Biochemist: The target is the NIF system FeS cluster assembly NifU C-terminal domain-containing protein from Microbacterium: MTTTLDDLQKMLSVDGYTLSVETDQDRTNAVITAGEGICSDCLVPKVVLTGMLAKALDVPADKISLEYPDDQTH

The starting nanobody, numbered sequentially along its chain, is: EVQLVESGGGLVQPGGSLTLSCAASGFTVSEAIMAWYRQAPGKKRELVAGVDDDGDTLYMDSVKGRFTISRDNAKNSVYLQMNSLRAEDTAVYYCAAIRLDGRIRIYWGQGTLVTVSS

This is the structural model for those sequences.
């Protein structure tokens, strides 16, 4: 049983994270943002979430770029 | 409720081998993403190896070919076989479970120390 993109978005939203996904040519760009007051470094490692996304989207993990909230807080 | 208990850590010479064990209770390991992390002094905790509910594995590049994660569903346990150990593998190793139950949760064991020293 494979978790869908919709499932991942819903599960992340429970903890105050928004997952946005855009496909550009054969690249997949995923960005997670944290809502007001939400821990920006409390997510599972990128490689784990990238693996979940790869299965949900049926694309190779090395074609996914994933940005975390603490990547963007600089 | 959820418990992860690591064992098998110790002192070993470079080039040696160790097997780490993680006994899980309160959930079924085949329904989770199971992983080993490590934390060396002064460094961030980092993912070493993982196995998901489909049985797919992943490894950090520096351990590929040397470490093997495995899962024993009958014993509700996961293992990390570590071969060709190096000084830079010295760390506290943690078993982790990532469970999906309406949200993404990560559970940690208490850790087991591996020291690789000549």
């Amino acid at each position: 049983m494979t978790t869908t993109l919709d499932d991942l978005q819903k599960m992340l939203s429970v903890d105050g994270y928004t997952l946005s996904v855009e496909t550009d040519q054969d690249r997949t760009n995923a960005v997670i943002t944290a809502g007001e007051g939400i821990c920006s470094d409390c997510l599972v490692p990128k490689v784990v979430l990238t693996g979940m996304l790869a299965k949900a989207l049926d694309v190779p993990a090395d074609k996914i770029s994933l940005e975390y909230p603490d990547d963007q807080t600089h | 409720e959820v418990q992860l208990v690591e064992s098998g850590g110790g002192l070993v010479q470079p080039g040696g081998s160790l097997t780490l064990s993680c006994a899980a209770s309160g959930f079924t390991v085949s329904e989770a993403i199971m992983a080993w992390y490590r934390q060396a002094p002064g460094k961030k905790r980092e993912l070493v190896a993982g196995v998901d509910d489909d049985g797919d594995t992943l490894y950090m590049d520096s351990v590929k070919g040397r470490f093997t994660i495995s899962r024993d569903n009958a014993k509700n346990s996961v293992y990390l076989q570590m071969n060709s150990l190096r000084a830079e593998d010295t760390a506290v190793y943690y078993c982790a479970a990532i469970r999906l139950d309406g949200r993404i949760r990560i559970y940690w064991g208490q850790g087991t120390l591996v020291t690789v020293s000549s």

Structural biologist: All structures and mutation effects here are inferred from computed predictions, not measured.

Biochemist: In what direction, if any, would Asp56→Gln/Arg103→Phe in the nanobody move binding?

Structural biologist: Sharply downward, by prediction. Originally, Asp56 in CDR2 forms a salt bridge with target Lys55, while Arg103 in CDR3 pairs with target Asp15 and rests against Val14. The mutant cannot be placed reliably on the target. Losing the charge pairs may be why, but neither mutation can be blamed individually. The starting design remains the baseline.

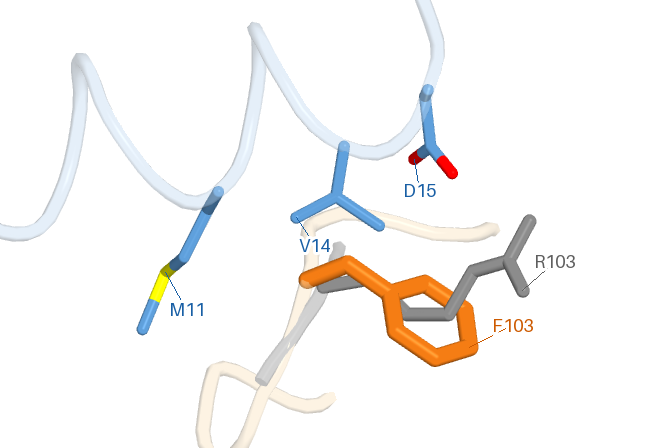
Arg103→Phe is shown with the old side chain gray, the new one orange, and target Met11, Val14 and Asp15 blue. These views use one predicted model apiece and draw its polar contacts as dashes; only those that persist from model to model count as bonds in the text.

Biochemist: Suppose Ile33→Thr were present. Would the nanobody become a poorer binder?

Structural biologist: No, it is predicted to be a better one. In CDR1, Ile33 lies against target Met52, whereas the smaller, more polar threonine only grazes target Val48. Binder Ile104 also loses its contact with target Met11, so the contacts don't explain the gain. Thr33 joins the baseline.

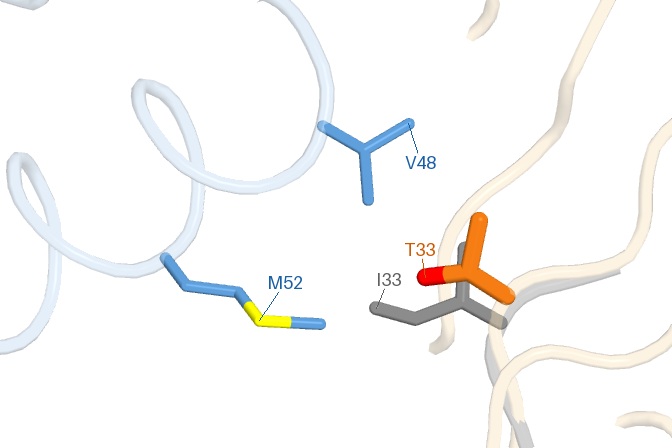
Ile33→Thr is shown with target Val48 and Met52.

Biochemist: Does Leu100→Phe improve recognition of the target?

Structural biologist: No, predicted recognition worsens. Leu100 in CDR3 nestles against target Thr3, Met11 and Met52. Phenylalanine keeps the methionines but loses Thr3, and its flat, rigid ring may fit this spot less well. Leucine stays.

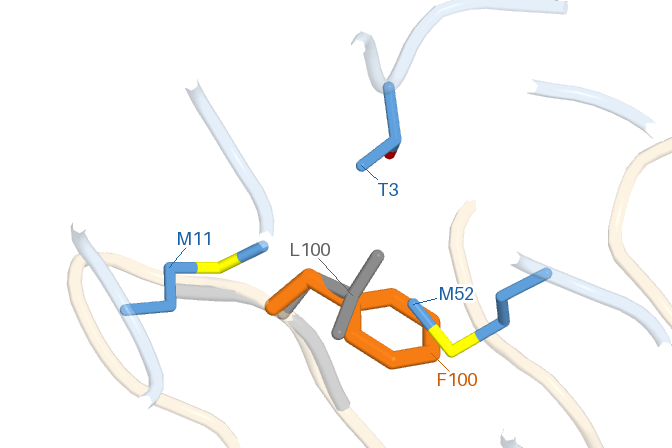
Leu100→Phe is shown with target Thr3, Met11 and Met52.

Biochemist: Would the Ile98→Leu mutant outcompete the baseline?

Structural biologist: No, it is expected to lose badly. Ile98 in CDR3 sits against the target's loop residue Val44 and helix residue Val48, and with leucine no dependable binding arrangement emerges. Since the side chains are hydrophobic isomers, the position of the branch probably matters. Isoleucine is kept.

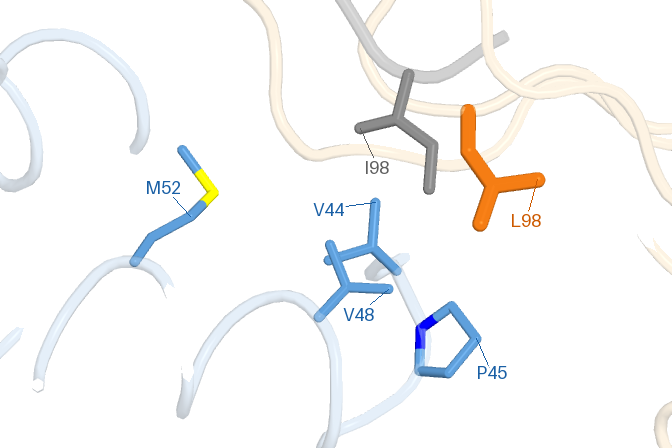
Ile98→Leu is shown with target Val44, Pro45, Val48 and Met52.

Biochemist: What happens to binding with Arg99→Ile/Ile106→Thr?

Structural biologist: It is predicted to go up. Both positions are in CDR3. Residue 99 makes no consistent target contact before or after, while residue 106 goes from packing against target Val44 to merely brushing it. That offers no clear explanation, and this mutant alone cannot divide the credit. Both mutations enter the baseline.

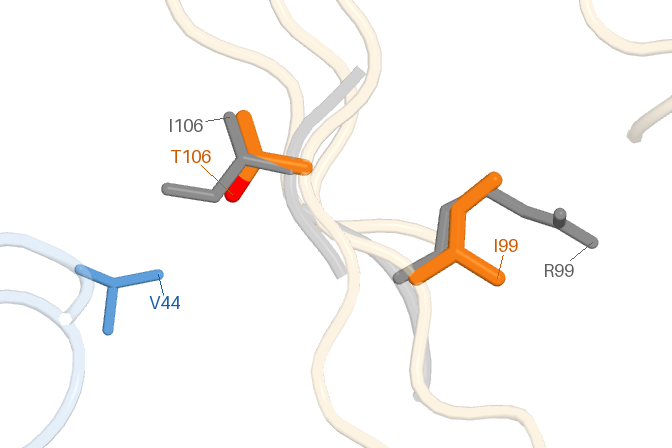
Arg99→Ile/Ile106→Thr is shown with target Val44.

Biochemist: Which way, if any, would Ile98→Met move binding?

Structural biologist: Far downward in the prediction. Isoleucine's packing against target Val44 and Val48 gives way to an uncertain placement of the whole nanobody. Methionine is hydrophobic too, but its flexible, unbranched chain may be a poor substitute for a compact shape. The baseline stands.

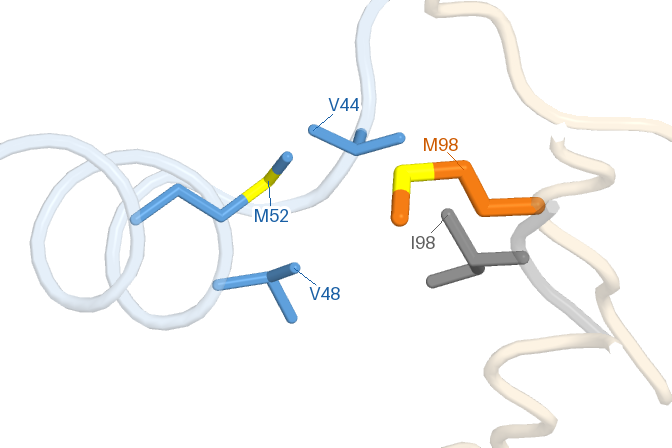
Ile98→Met is shown with target Val44, Val48 and Met52.

Biochemist: Suppose the nanobody carried Leu100→Trp/Arg103→Leu. Would it bind more poorly?

Structural biologist: Yes, much more poorly, as modelled. In the baseline, Leu100 meets target Thr3, Met11 and Met52, and Arg103 meets target Val14 and Asp15. The mutant has no trustworthy docking position. Tryptophan may be too bulky, and leucine cannot form the salt bridge to Asp15; either could be responsible. Neither is kept.

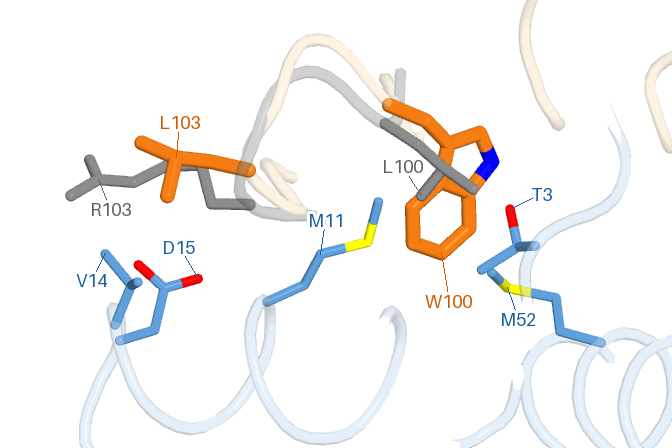
Leu100→Trp/Arg103→Leu is shown with target Thr3, Met11, Val14, Asp15 and Met52.

Biochemist: Does Ile98→Met/Arg103→Ile confer better recognition?

Structural biologist: No, computed recognition worsens greatly. Ile98's packing against target Val44 and Val48 and Arg103's charge pair with target Asp15 are altered together, and the resulting complex is uncertain. Met98 is already very damaging alone, so this says little about position 103. The baseline is unchanged.

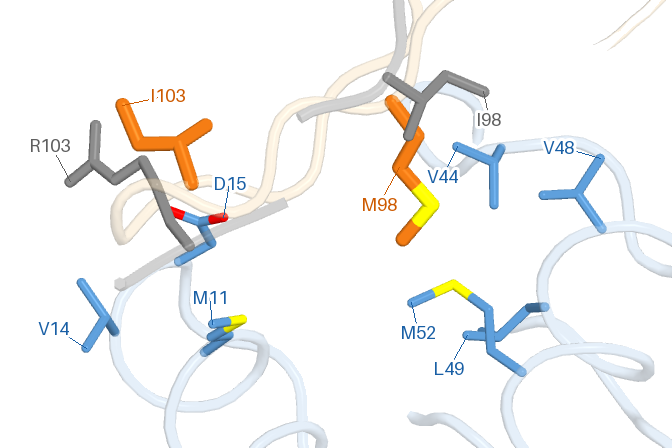
Ile98→Met/Arg103→Ile is shown with target residues including Val14, Asp15, Val44 and Val48.

Biochemist: Would Gly102→Glu beat the baseline for the target?

Structural biologist: Plausibly not; they are predicted to be evenly matched. Gly102 in CDR3 skims target Met11 and Val14. Glutamate does likewise and also brushes target Lys10, without forming a salt bridge. The added charge seems tolerated but unused, and glycine stays.

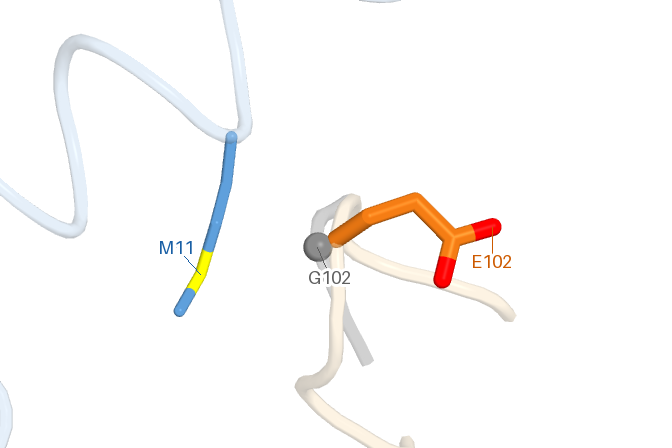
Gly102→Glu is shown with target Met11.

Biochemist: What happens to binding in the Leu58→Phe mutant?

Structural biologist: Predicted binding rises. Leu58 in CDR2 contacts target Val47, while phenylalanine spans Val47 and Val48, plausibly covering more of that hydrophobic helix surface. Binder Thr33 now settles against Val48 too, and binder Asp53 replaces Asp56 in a salt bridge with target Lys55. Phe58 is carried forward.

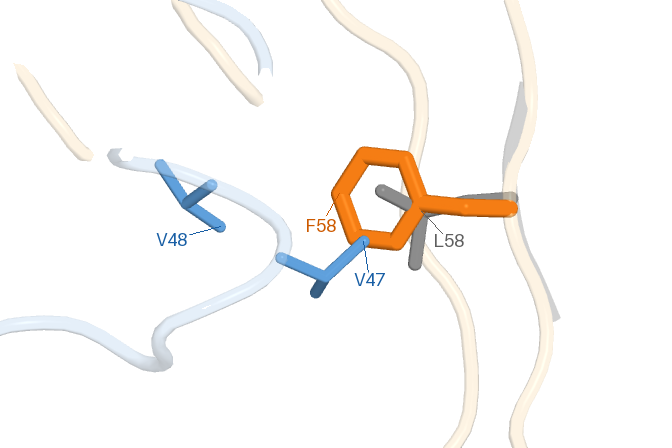
Leu58→Phe is shown with target Val47 and Val48.

Biochemist: In what direction, if any, would Ile98→Trp/Ile104→Val shift binding?

Structural biologist: Steeply downward, by prediction. In the baseline's CDR3, Ile98 contacts target Val44 and Val48, and Ile104 contacts target Leu12. The mutant finds no convincing fit. Tryptophan might crowd its site and valine might fall short of Leu12, but their effects cannot be separated. Both isoleucines remain.

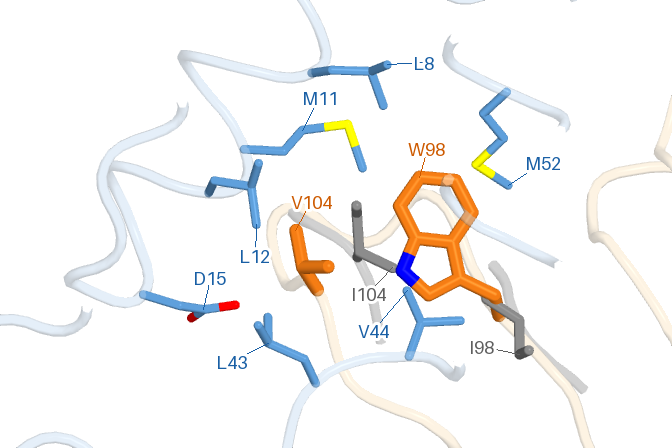
Ile98→Trp/Ile104→Val is shown with target residues including Met11, Leu12, Val44 and Met52.

Biochemist: Suppose Leu100→Val were present. Would that make a poorer binder?

Structural biologist: Yes, a far poorer one is expected. In the current baseline, Leu100 touches target Met11 and Met52. Valine keeps only Met11, and binder Thr33 loses its packing against target Val48. The shorter side chain apparently cannot bridge the methionines, so leucine is retained.

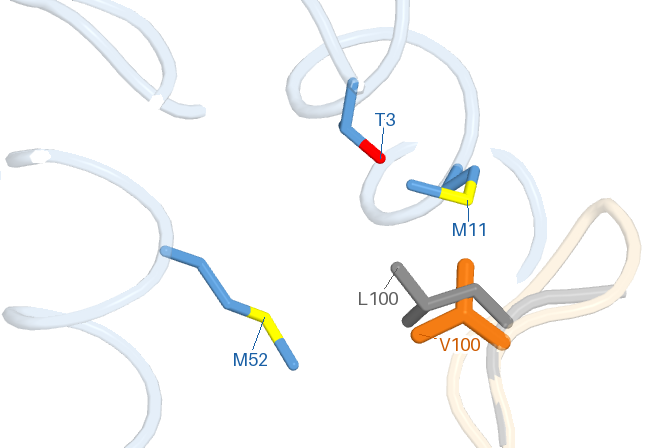
Leu100→Val is shown with target Thr3, Met11 and Met52.

Biochemist: Does Asp54→Thr improve recognition?

Structural biologist: No, predicted recognition is essentially unaffected. Asp54 in CDR2 forms a salt bridge with target Lys55, while threonine hydrogen-bonds to that lysine and lies against it. These contacts may compensate for the lost charge, especially with binder Asp52 and Asp53 nearby. The baseline keeps Asp54.

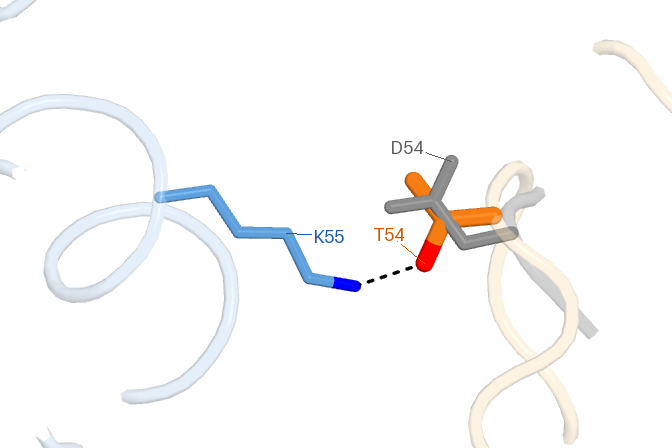
Asp54→Thr is shown with target Lys55.

Biochemist: Would the Asp54→Tyr mutant outcompete the baseline?

Structural biologist: Probably not; they look about equal as modelled. Tyrosine trades the salt bridge for packing against target Lys55 and a hydrogen bond to target Thr2. Meanwhile, binder Asp56 takes over from Asp53 in pairing with Lys55, suggesting that this loop's aspartates can cover for one another. Again Asp54 stays.

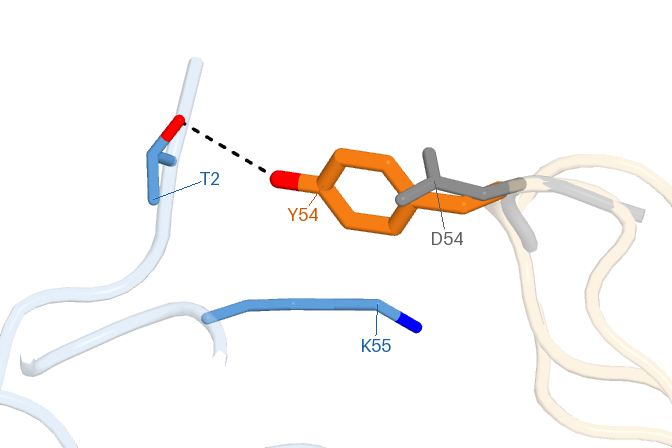
Asp54→Tyr is shown with target Thr2 and Lys55.

Biochemist: What becomes of binding with Leu100→Ile?

Structural biologist: It is predicted to fall a long way. Isoleucine still reaches target Met11 and Met52, but binder Ile104 loses contact with target Leu12. Like valine, isoleucine branches next to the backbone, which may disturb how CDR3 sits. Leu100 remains.

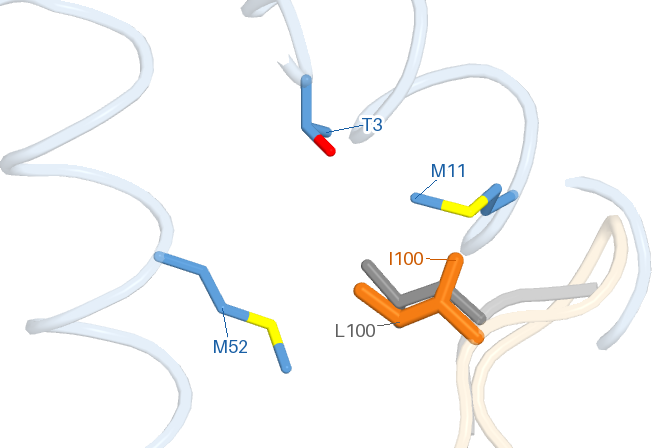
Leu100→Ile is shown with target Thr3, Met11 and Met52.

Biochemist: Which way, if any, would Thr106→Ile move binding?

Structural biologist: Downward, according to the prediction. Restoring isoleucine turns a glancing touch on target Val44 back into packing, so the contacts don't account for the decline. Because Ile99 is still present, this reversal shows that Thr106 itself is favored in this background, and it stays.

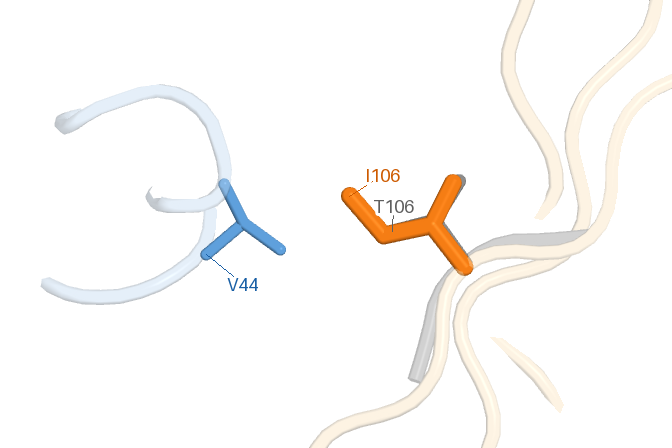
Thr106→Ile is shown with target Val44.

Biochemist: Suppose Ile98→Phe were introduced. Would binding suffer?

Structural biologist: Yes, modelled binding is weaker. The ring keeps isoleucine's contacts with target Val44 and Val48 and adds Pro45. It does less harm than leucine or methionine did in earlier baselines, so size alone seems not to govern this site. Isoleucine is retained.

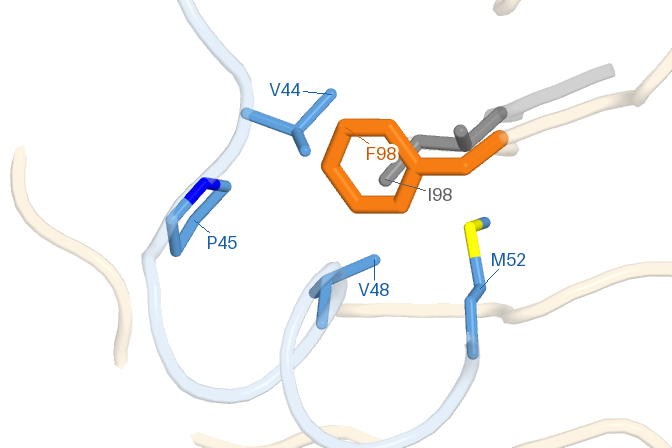
Ile98→Phe is shown with target Val44, Pro45, Val48 and Met52.

Biochemist: Does Ile98→Thr confer improved recognition?

Structural biologist: No, recognition is predicted to worsen. Where isoleucine presses against target Val44 and Val48, threonine only grazes Val44 and Met52. It branches like isoleucine but is smaller and polar, so it probably covers this hydrophobic patch less well. The baseline holds.

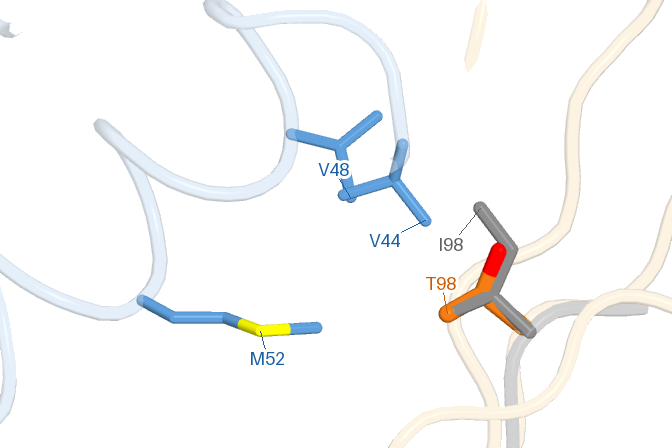
Ile98→Thr is shown with target Val44, Val48 and Met52.

Biochemist: Which design comes out best overall?

Structural biologist: The one carrying Ile33→Thr/Leu58→Phe/Arg99→Ile/Ile106→Thr. It is predicted to bind far better than the starting nanobody, with a confidently modelled interface. Its sequence is: EVQLVESGGGLVQPGGSLTLSCAASGFTVSEATMAWYRQAPGKKRELVAGVDDDGDTFYMDSVKGRFTISRDNAKNSVYLQMNSLRAEDTAVYYCAAIILDGRIRTYWGQGTLVTVSS

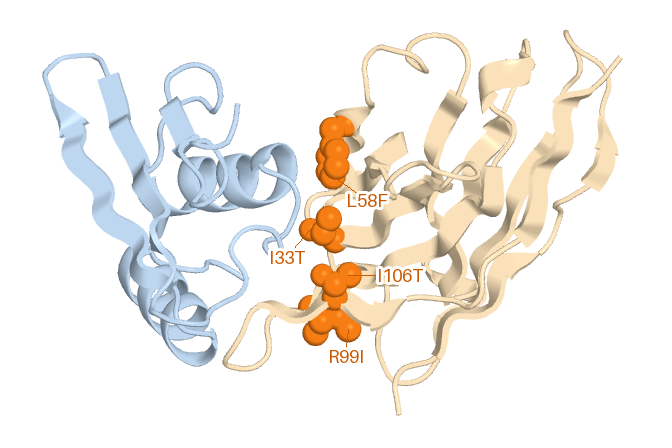
The final complex is shown with the target pale blue, the binder pale orange, and side chains that differ from the start as orange spheres.

Biochemist: So what does this target want from a binder?

Structural biologist: The predictions favor closely fitted hydrophobic contacts supported by complementary charges. In CDR3, that means Ile98 against target Val44 and Val48, Leu100 across target Met11 and Met52, and Ile104 against target Leu12. An aromatic Phe58 suits target Val47 and Val48, while the binder's framework residues Tyr37 and Leu47 rest against target Pro45. At binder positions 33 and 106, small, polar threonine is preferred to isoleucine; the contribution of Ile99 is unresolved.

For charge, the favored design presents Asp52, Asp53 and Asp54 to target Lys55, although position 54 also accepts threonine or tyrosine. Binder Arg103 pairs with target Asp15 and seems worth keeping, with the caveat that it is only ever replaced alongside another mutation.

Above all, the predictions argue against replacing Ile98 or Leu100, even with their isomers, and against assuming that more hydrophobic contact always makes a better binder.